Researcher: The target is an EIIA component of a phosphoenolpyruvate-dependent sugar phosphotransferase system from Erysipelotrichaceae.

Its sequence is: MLDIREVLLEENVNLDLKAGTKEEVFTQMTRMLYENGVIREEQPFIDELVHREAEGVTGIGEGIAIPHGRSAVVNRSVIAIGRTRTDVSWETFDDKPVRCIIMFAIRDVDMSQHIMLLSHVAQLLLDKDVIDTLHHARTVEEIVNILRKEESE

The starting design is a 94-residue minibinder: NARLERYKRITAELVQPVENPDDKYVIALVVVIMQLRRWYEELAAAGDAGSAANKELRREIRSLIRQLKRKLREVVEQAEEKIFERTGGGRRRR

Modelled complex:
Amino acid sequence: MLDIREVLLEENVNLDLKAGTKEEVFTQMTRMLYENGVIREEQPFIDELVHREAEGVTGIGEGIAIPHGRSAVVNRSVIAIGRTRTDVSWETFDDKPVRCIIMFAIRDVDMSQHIMLLSHVAQLLLDKDVIDTLHHARTVEEIVNILRKEESE
Amino acid sequence: NARLERYKRITAELVQPVENPDDKYVIALVVVIMQLRRWYEELAAAGDAGSAANKELRREIRSLIRQLKRKLREVVEQAEEKIFERTGGGRRRR
Repeated sequence: MLDIREVLLEENVNLDLKAGTKEEVFTQMTRMLYENGVIREEQPFIDELVHREAEGVTGIGEGIAIPHGRSAVVNRSVIAIGRTRTDVSWETFDDKPVRCIIMFAIRDVDMSQHIMLLSHVAQLLLDKDVIDTLHHARTVEEIVNILRKEESE
Repeated sequence: NARLERYKRITAELVQPVENPDDKYVIALVVVIMQLRRWYEELAAAGDAGSAANKELRREIRSLIRQLKRKLREVVEQAEEKIFERTGGGRRRR
């Protein structure tokens, strides 16, 4: 059984992402994952993020985007969180800018894991407390704790 | 209400069985739920929130949200089952 506690680690959360554009978000979050040993090469992973963005909208609304890349350069599938100081222009379903990024880095052989992780996060995002915490948490621990919450009734 | 009828059609389509849900389908489920919730909250904050018409509309919206949330749960369970079969059952395809 996949456990979100195993794929969302504090080291992959940056609550002070100094990015003003989608491209800068991708570059900075990919750099973080590279430095943490999650991915072996930055540019191939960025290319997959860009490719997926071209396939359809990842901005789900409420200031949140869920970009994802599936690539052979990913050593283990993880969820990374970034929050920016300023609005980032992003195609979204509510036509509002983004400040919170939930990025999925998925091994190219883990198609079922990709859908499971995405669906699990989607369920969590249905809880307003999760959305509020994503936008306003002051510590990485708060983010990790709210996303590891198992009961969302 | 034309907006409600549109969401009823969208919901009816989204809750149909899907053999291999993909990321776009999952995104569609969460987005429609979030759109319905936002609309519900707008109605609840409106000056006519106590009217029979407003209350009935909110009830209909909640019903759609419930259906979509159930479907999302099914998608999660379906994905978990596929992972279990692949990791617990070993190699199934020759």

Where does it sit?

Modeller: It covers a target helix carrying M116, S119, A122 and L126, and a neighbouring hydrophobic patch of I60, I66 and F93, with charged residues around the rim. Binder helix 2 spans the site, while helix 3 lies along the target helix. All structures and binding outcomes here are computed rather than measured.

Researcher: Each round is compared with the best design so far, the reference. How do A79L and R86E fare against the start?

Modeller: The pair is predicted to bind better, and both substitutions enter the reference. On helix 3, A79 meets only target M116, whereas leucine also reaches I115. R86E gives up a hydrogen bond to target S112. The added hydrophobic contact plausibly outweighs that loss, though neither substitution is tested alone.

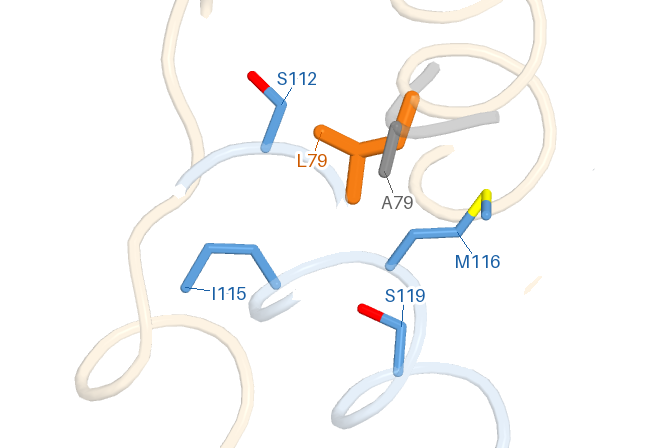
A79L near target S112, I115, M116 and S119, with the old side chain gray, the new one orange and target residues blue. The close-ups each come from a single predicted structure, whose polar contacts are dashed; the text goes by what most predictions agree on, which may be fewer bonds.

Researcher: What about P21M with L72V?

Modeller: Predicted binding is reduced. Binder loop position 21 only grazes target I115 with either residue. On helix 3, L72 rests against target S119, A122 and Q123, and the shorter valine keeps only Q123, so lost reach is a likely cause.

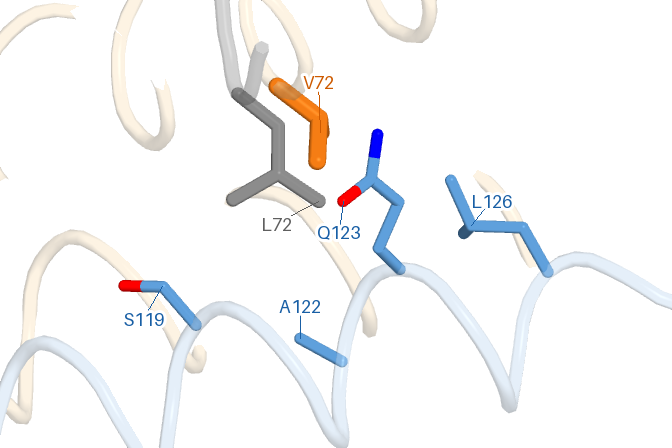
L72V beside target S119, A122, Q123 and L126.

Researcher: And D23G with I27A, on helix 2?

Modeller: That design is expected to be a much weaker binder. D23 forms a salt bridge with target R52 and a hydrogen bond to H68, and glycine makes neither. Alanine loses the packing of I27 against target I66 and F93. Several other contacts go too, and a new hydrogen bond from binder Q35 to the target backbone apparently cannot compensate.

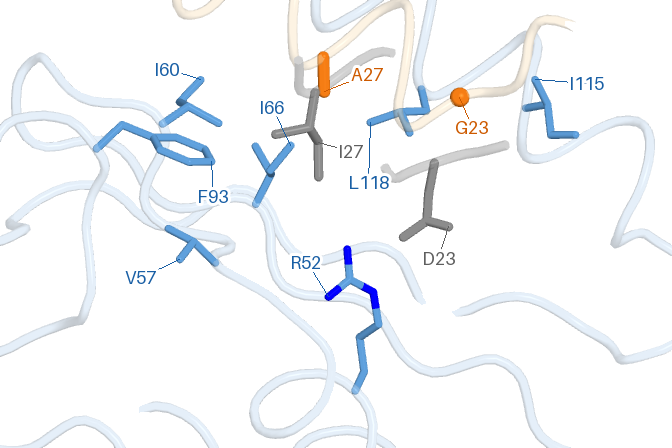
D23G and I27A with target residues including R52, I66, F93 and L118.

Researcher: What happens with L72T and L79F?

Modeller: The variant underperforms in silico. Phenylalanine adds target S112 to the contacts at binder position 79, but threonine, like valine, loses target S119 and A122. Binder R37 also comes away from target K128. The losses seem to outweigh the gain, although phenylalanine's own effect is unresolved.

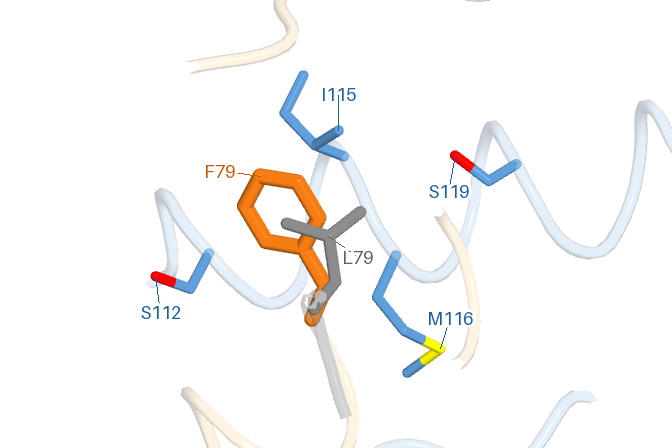
L79F beside target S112, I115, M116 and S119.

Researcher: How about R9E with R37K?

Modeller: Predicted binding is essentially unchanged, so the reference stays. Position 9, on helix 1, has no lasting contact with the target. On helix 2, lysine keeps the hydrogen bond from position 37 to the backbone of target L126 while losing contact with K128. Another long, positive donor appears adequate here.

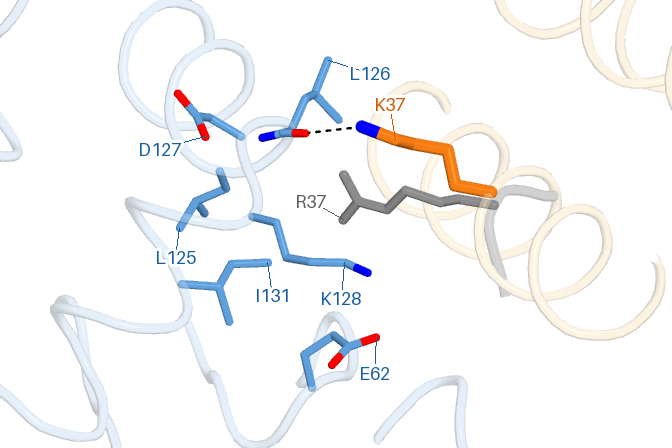
R37K with target residues including E62, L126 and K128.

Researcher: What do L72K and E80M do together?

Modeller: They are predicted to be very harmful. Lysine replaces leucine's packing with a hydrogen bond to target S119, and binder K69 loses target L126. On helix 3, M80 reaches target S112 and I115 as well as M116. Partly burying a charge at position 72 may be costly, but this round cannot separate the two substitutions.

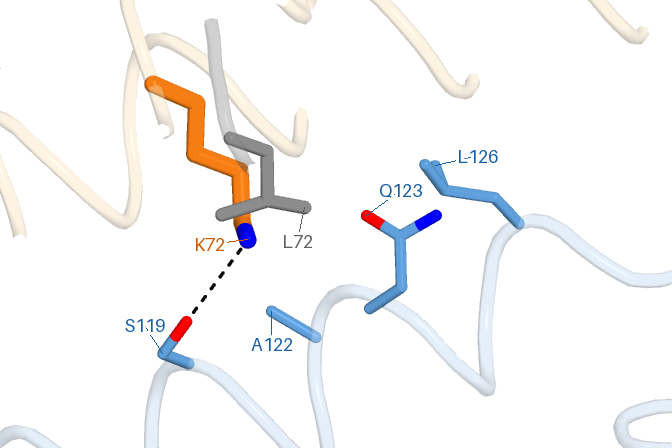
L72K beside target S119, A122, Q123 and L126.

Researcher: And R38P with L72A?

Modeller: This pair is predicted to bind worse. Alanine retains only target Q123 of leucine's partners. In the reference, R38 forms a salt bridge with target D94 while lying near the like-charged K96. Proline removes both interactions and may also strain helix 2, since it lacks a backbone amide hydrogen.

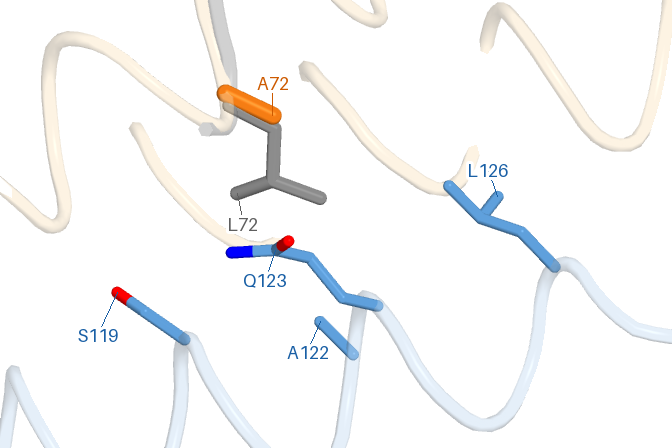
L72A beside target S119, A122, Q123 and L126.

Researcher: What comes of D23P with R37G?

Modeller: Predicted binding is sharply reduced. Proline lies against target H68, I115 and L118, but lacks aspartate's polar bonds to R52 and H68. Glycine gives up arginine's contacts with target L126 and K128. Helix 2 thus loses polar attachments at two distant points, which may explain the large drop.

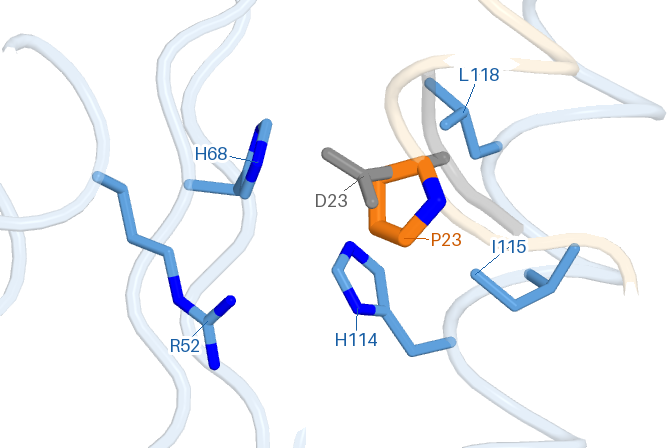
D23P among target R52, H68, H114, I115 and L118.

Researcher: What does R38K do alone?

Modeller: It is predicted to be harmless, with no gain to carry forward. Lysine loses the salt bridge to target D94 and remains near K96, which suggests that this bridge contributes little.

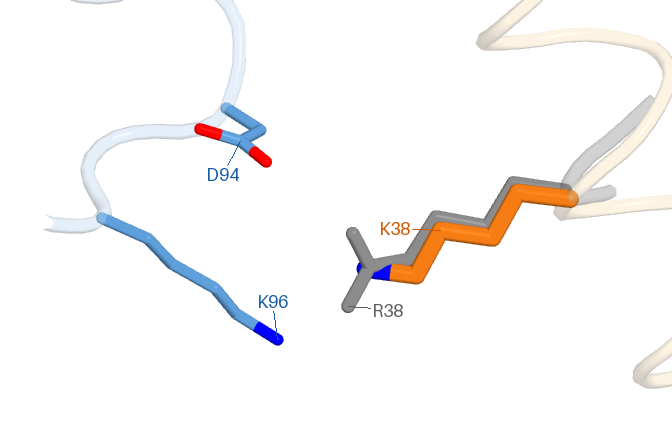
R38K near target D94 and K96.

Researcher: And L72D alone?

Modeller: It is expected to give a weaker binder. Aspartate makes a hydrogen bond to target Q123 but loses leucine's packing, while binder K69 and V76 lose target L126 and S119, respectively. This round isolates position 72, and suggests that a short, charged side chain is a poor replacement for hydrophobic bulk there.

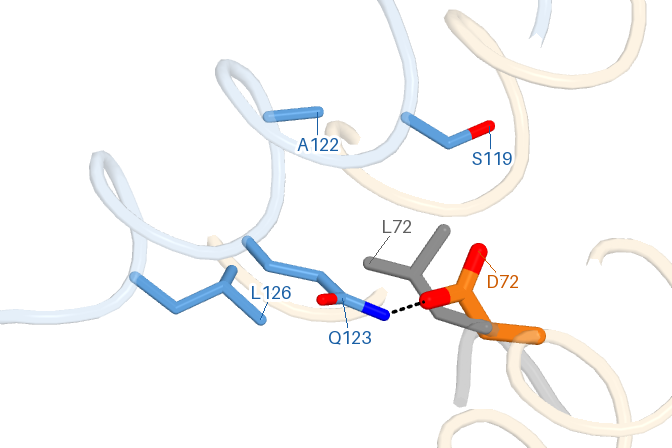
L72D beside target S119, A122, Q123 and L126.

Researcher: How do P21V and K69W fare?

Modeller: They underperform in silico. Valine, like proline, only brushes target I115. On helix 3, tryptophan leans on target L126 as lysine does, and binder R37 gains packing there too. These contacts do not explain the decline.

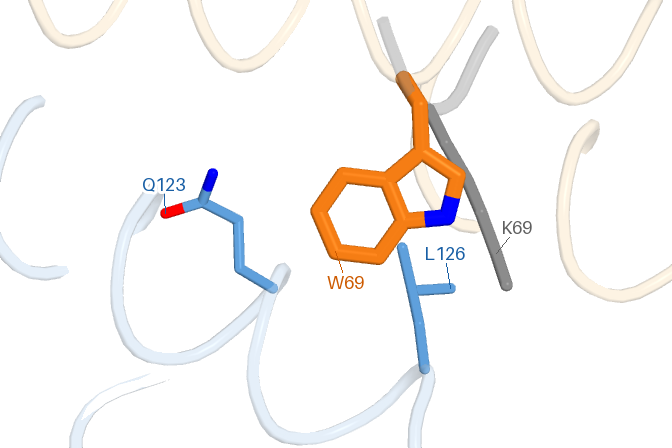
K69W near target Q123 and L126.

Researcher: What about L72H with V76N?

Modeller: Predicted binding is about the same, and the reference is kept. Both original residues pack along the target helix. Histidine still touches target Q123 and bonds to S119, while asparagine bonds to both and touches M116. These hydrogen bonds may offset packing lost here and elsewhere, so leucine at 72 is replaceable in at least this combination.

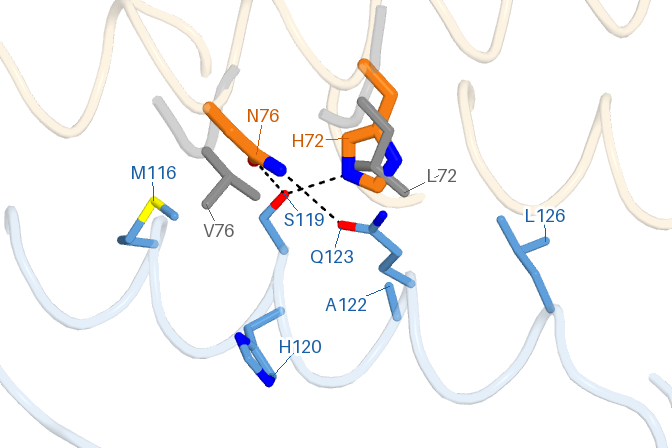
L72H and V76N with target residues including M116, S119 and Q123.

Researcher: What does D23A do by itself?

Modeller: It is predicted to be harmful. Alanine touches target I115 but abandons R52 and H68. Contacts shift nearby, with binder K24 losing its packing on target E55. Since this is a single substitution, it is the clearest sign that aspartate's polar bonds probably matter in this reference.

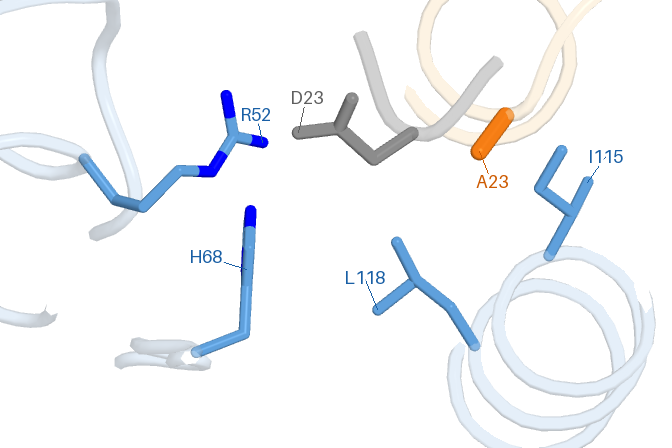
D23A among target R52, H68, I115 and L118.

Researcher: And R37E with K69M?

Modeller: The design is predicted to bind worse. Methionine preserves the contact with target L126. Glutamate cannot donate arginine's hydrogen bond to that residue's backbone and also loses target K128, while binder L72 slips off target A122. The missing donor is a plausible cause, though it is not isolated.

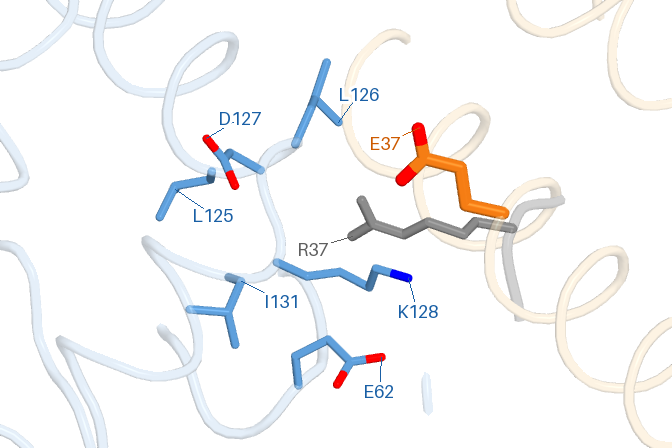
R37E with target residues including E62, L126 and K128.

Researcher: What happens with V30L and I33G?

Modeller: Predicted binding is improved, and both join the reference. In the middle of helix 2, V30 touches target A122 and L126; leucine also reaches I60 and L125, linking the hydrophobic patch to the target helix. G33 loses most of isoleucine's contact with target L126, and binder R38 and E41 lose salt bridges. Fuller packing at position 30 probably drives the gain, but glycine's part is unknown.

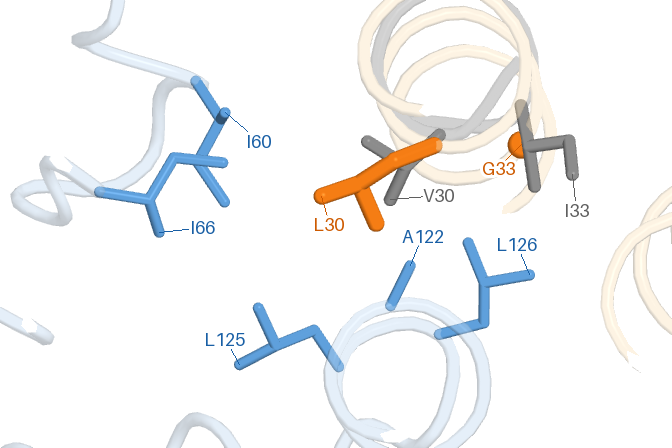
V30L and I33G among target I60, I66, A122, L125 and L126.

Researcher: How does V76E compare with that reference?

Modeller: It outperforms it in silico and is carried forward. Valine sits against target M116 and S119, whereas glutamate forms hydrogen bonds with H120 and Q123. Binder K69 gains a salt bridge to target E151, and binder R37 a bond to the backbone of target L125. A longer hydrogen bond acceptor seems to suit this polar stretch of the target helix.

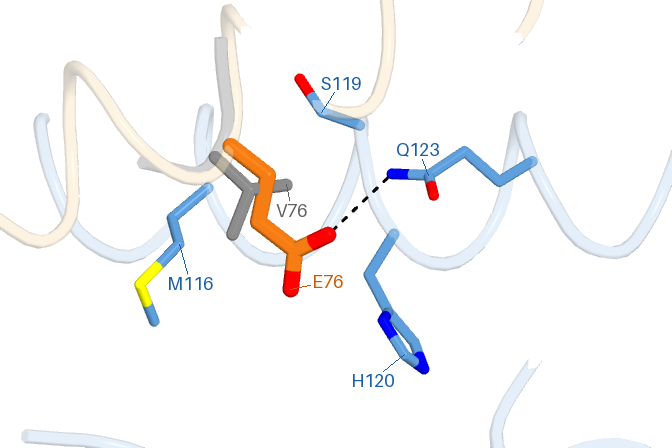
V76E beside target M116, S119, H120 and Q123.

Researcher: What about D23V with R37E?

Modeller: Predicted binding is roughly unchanged, and neither is adopted. Valine trades the bonds to target R52 and H68 for packing on L118. Glutamate loses what R37 makes in this reference: a salt bridge to target E62 and backbone bonds to L125 and L126. The contacts do not explain this tolerance, given the earlier declines. Valine's packing may compensate, or this reference may depend less on those bonds.

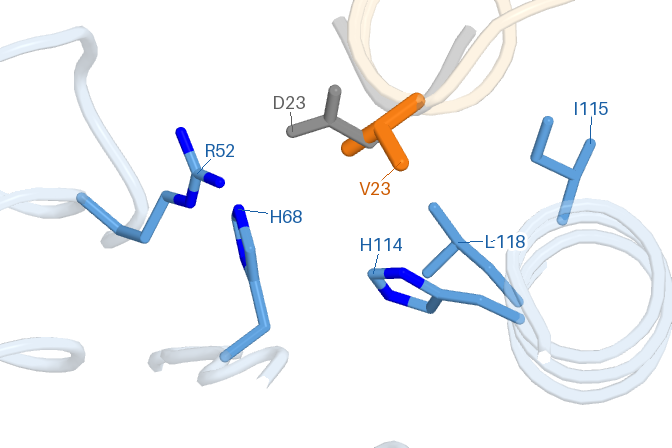
D23V among target R52, H68, H114, I115 and L118.

Researcher: And P21W with M34H?

Modeller: That variant is expected to be a weaker binder. Even tryptophan at 21 scarcely reaches target I115. On helix 2, M34 lies against target I60 and E62, while histidine offers only a hydrogen bond to E62. Binder R37 also loses its bonds to the target backbone. A flexible, nonpolar side chain may fit position 34 better.

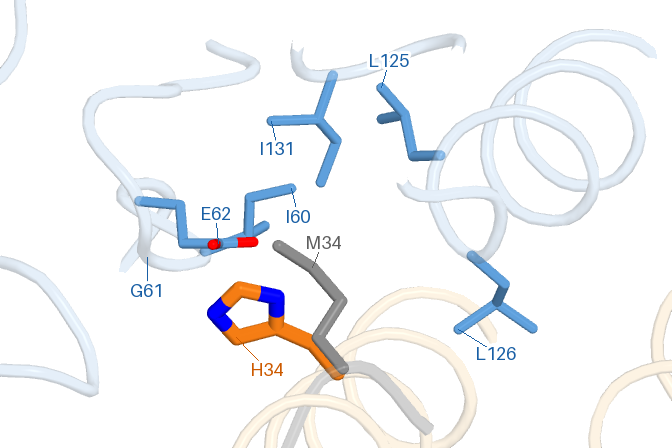
M34H with target residues including I60, E62, L125 and L126.

Researcher: Which design is best overall?

Modeller: The one carrying V30L, I33G, V76E, A79L and R86E. It is predicted to bind far better than the start, and its interface is modelled with confidence.

Its sequence is: NARLERYKRITAELVQPVENPDDKYVIALLVVGMQLRRWYEELAAAGDAGSAANKELRREIRSLIRQLKRKLREVEEQLEEKIFEETGGGRRRR

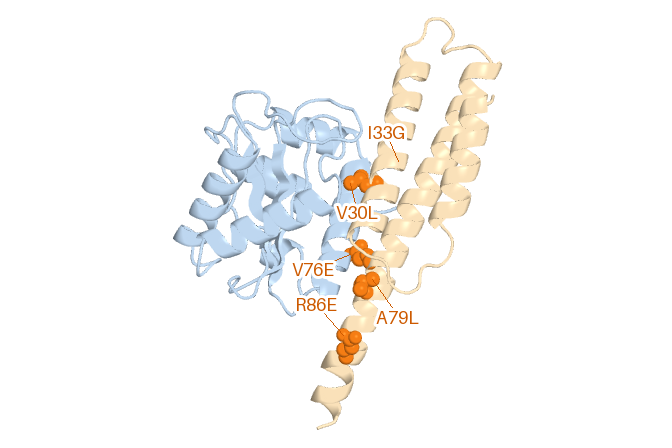
The final complex, with the target pale blue, the binder pale orange and side chains that differ from the start as orange spheres.

Researcher: So what does this target want from a binder?

Modeller: The predictions favor a hydrophobic centre on helix 2, with I27, L30, V31 and M34 covering target I60, I66, F93 and the adjoining helix. On helix 3, they favor leucines at 72 and 79, and glutamate at 76 to accept hydrogen bonds from target H120 and Q123. Support for I27, L30, M34 and L79 comes from paired substitutions, and V31 is never varied.

At the rim, they favor aspartate at binder position 23, facing target R52 and H68, and a long, positive donor at 37, although the best design tolerates one joint replacement of both. They disfavor small or charged residues at 72, alanine at 23, and combinations that strip both 23 and 27 or put proline into helix 2. Extra bulk at binder position 21 shows no predicted benefit.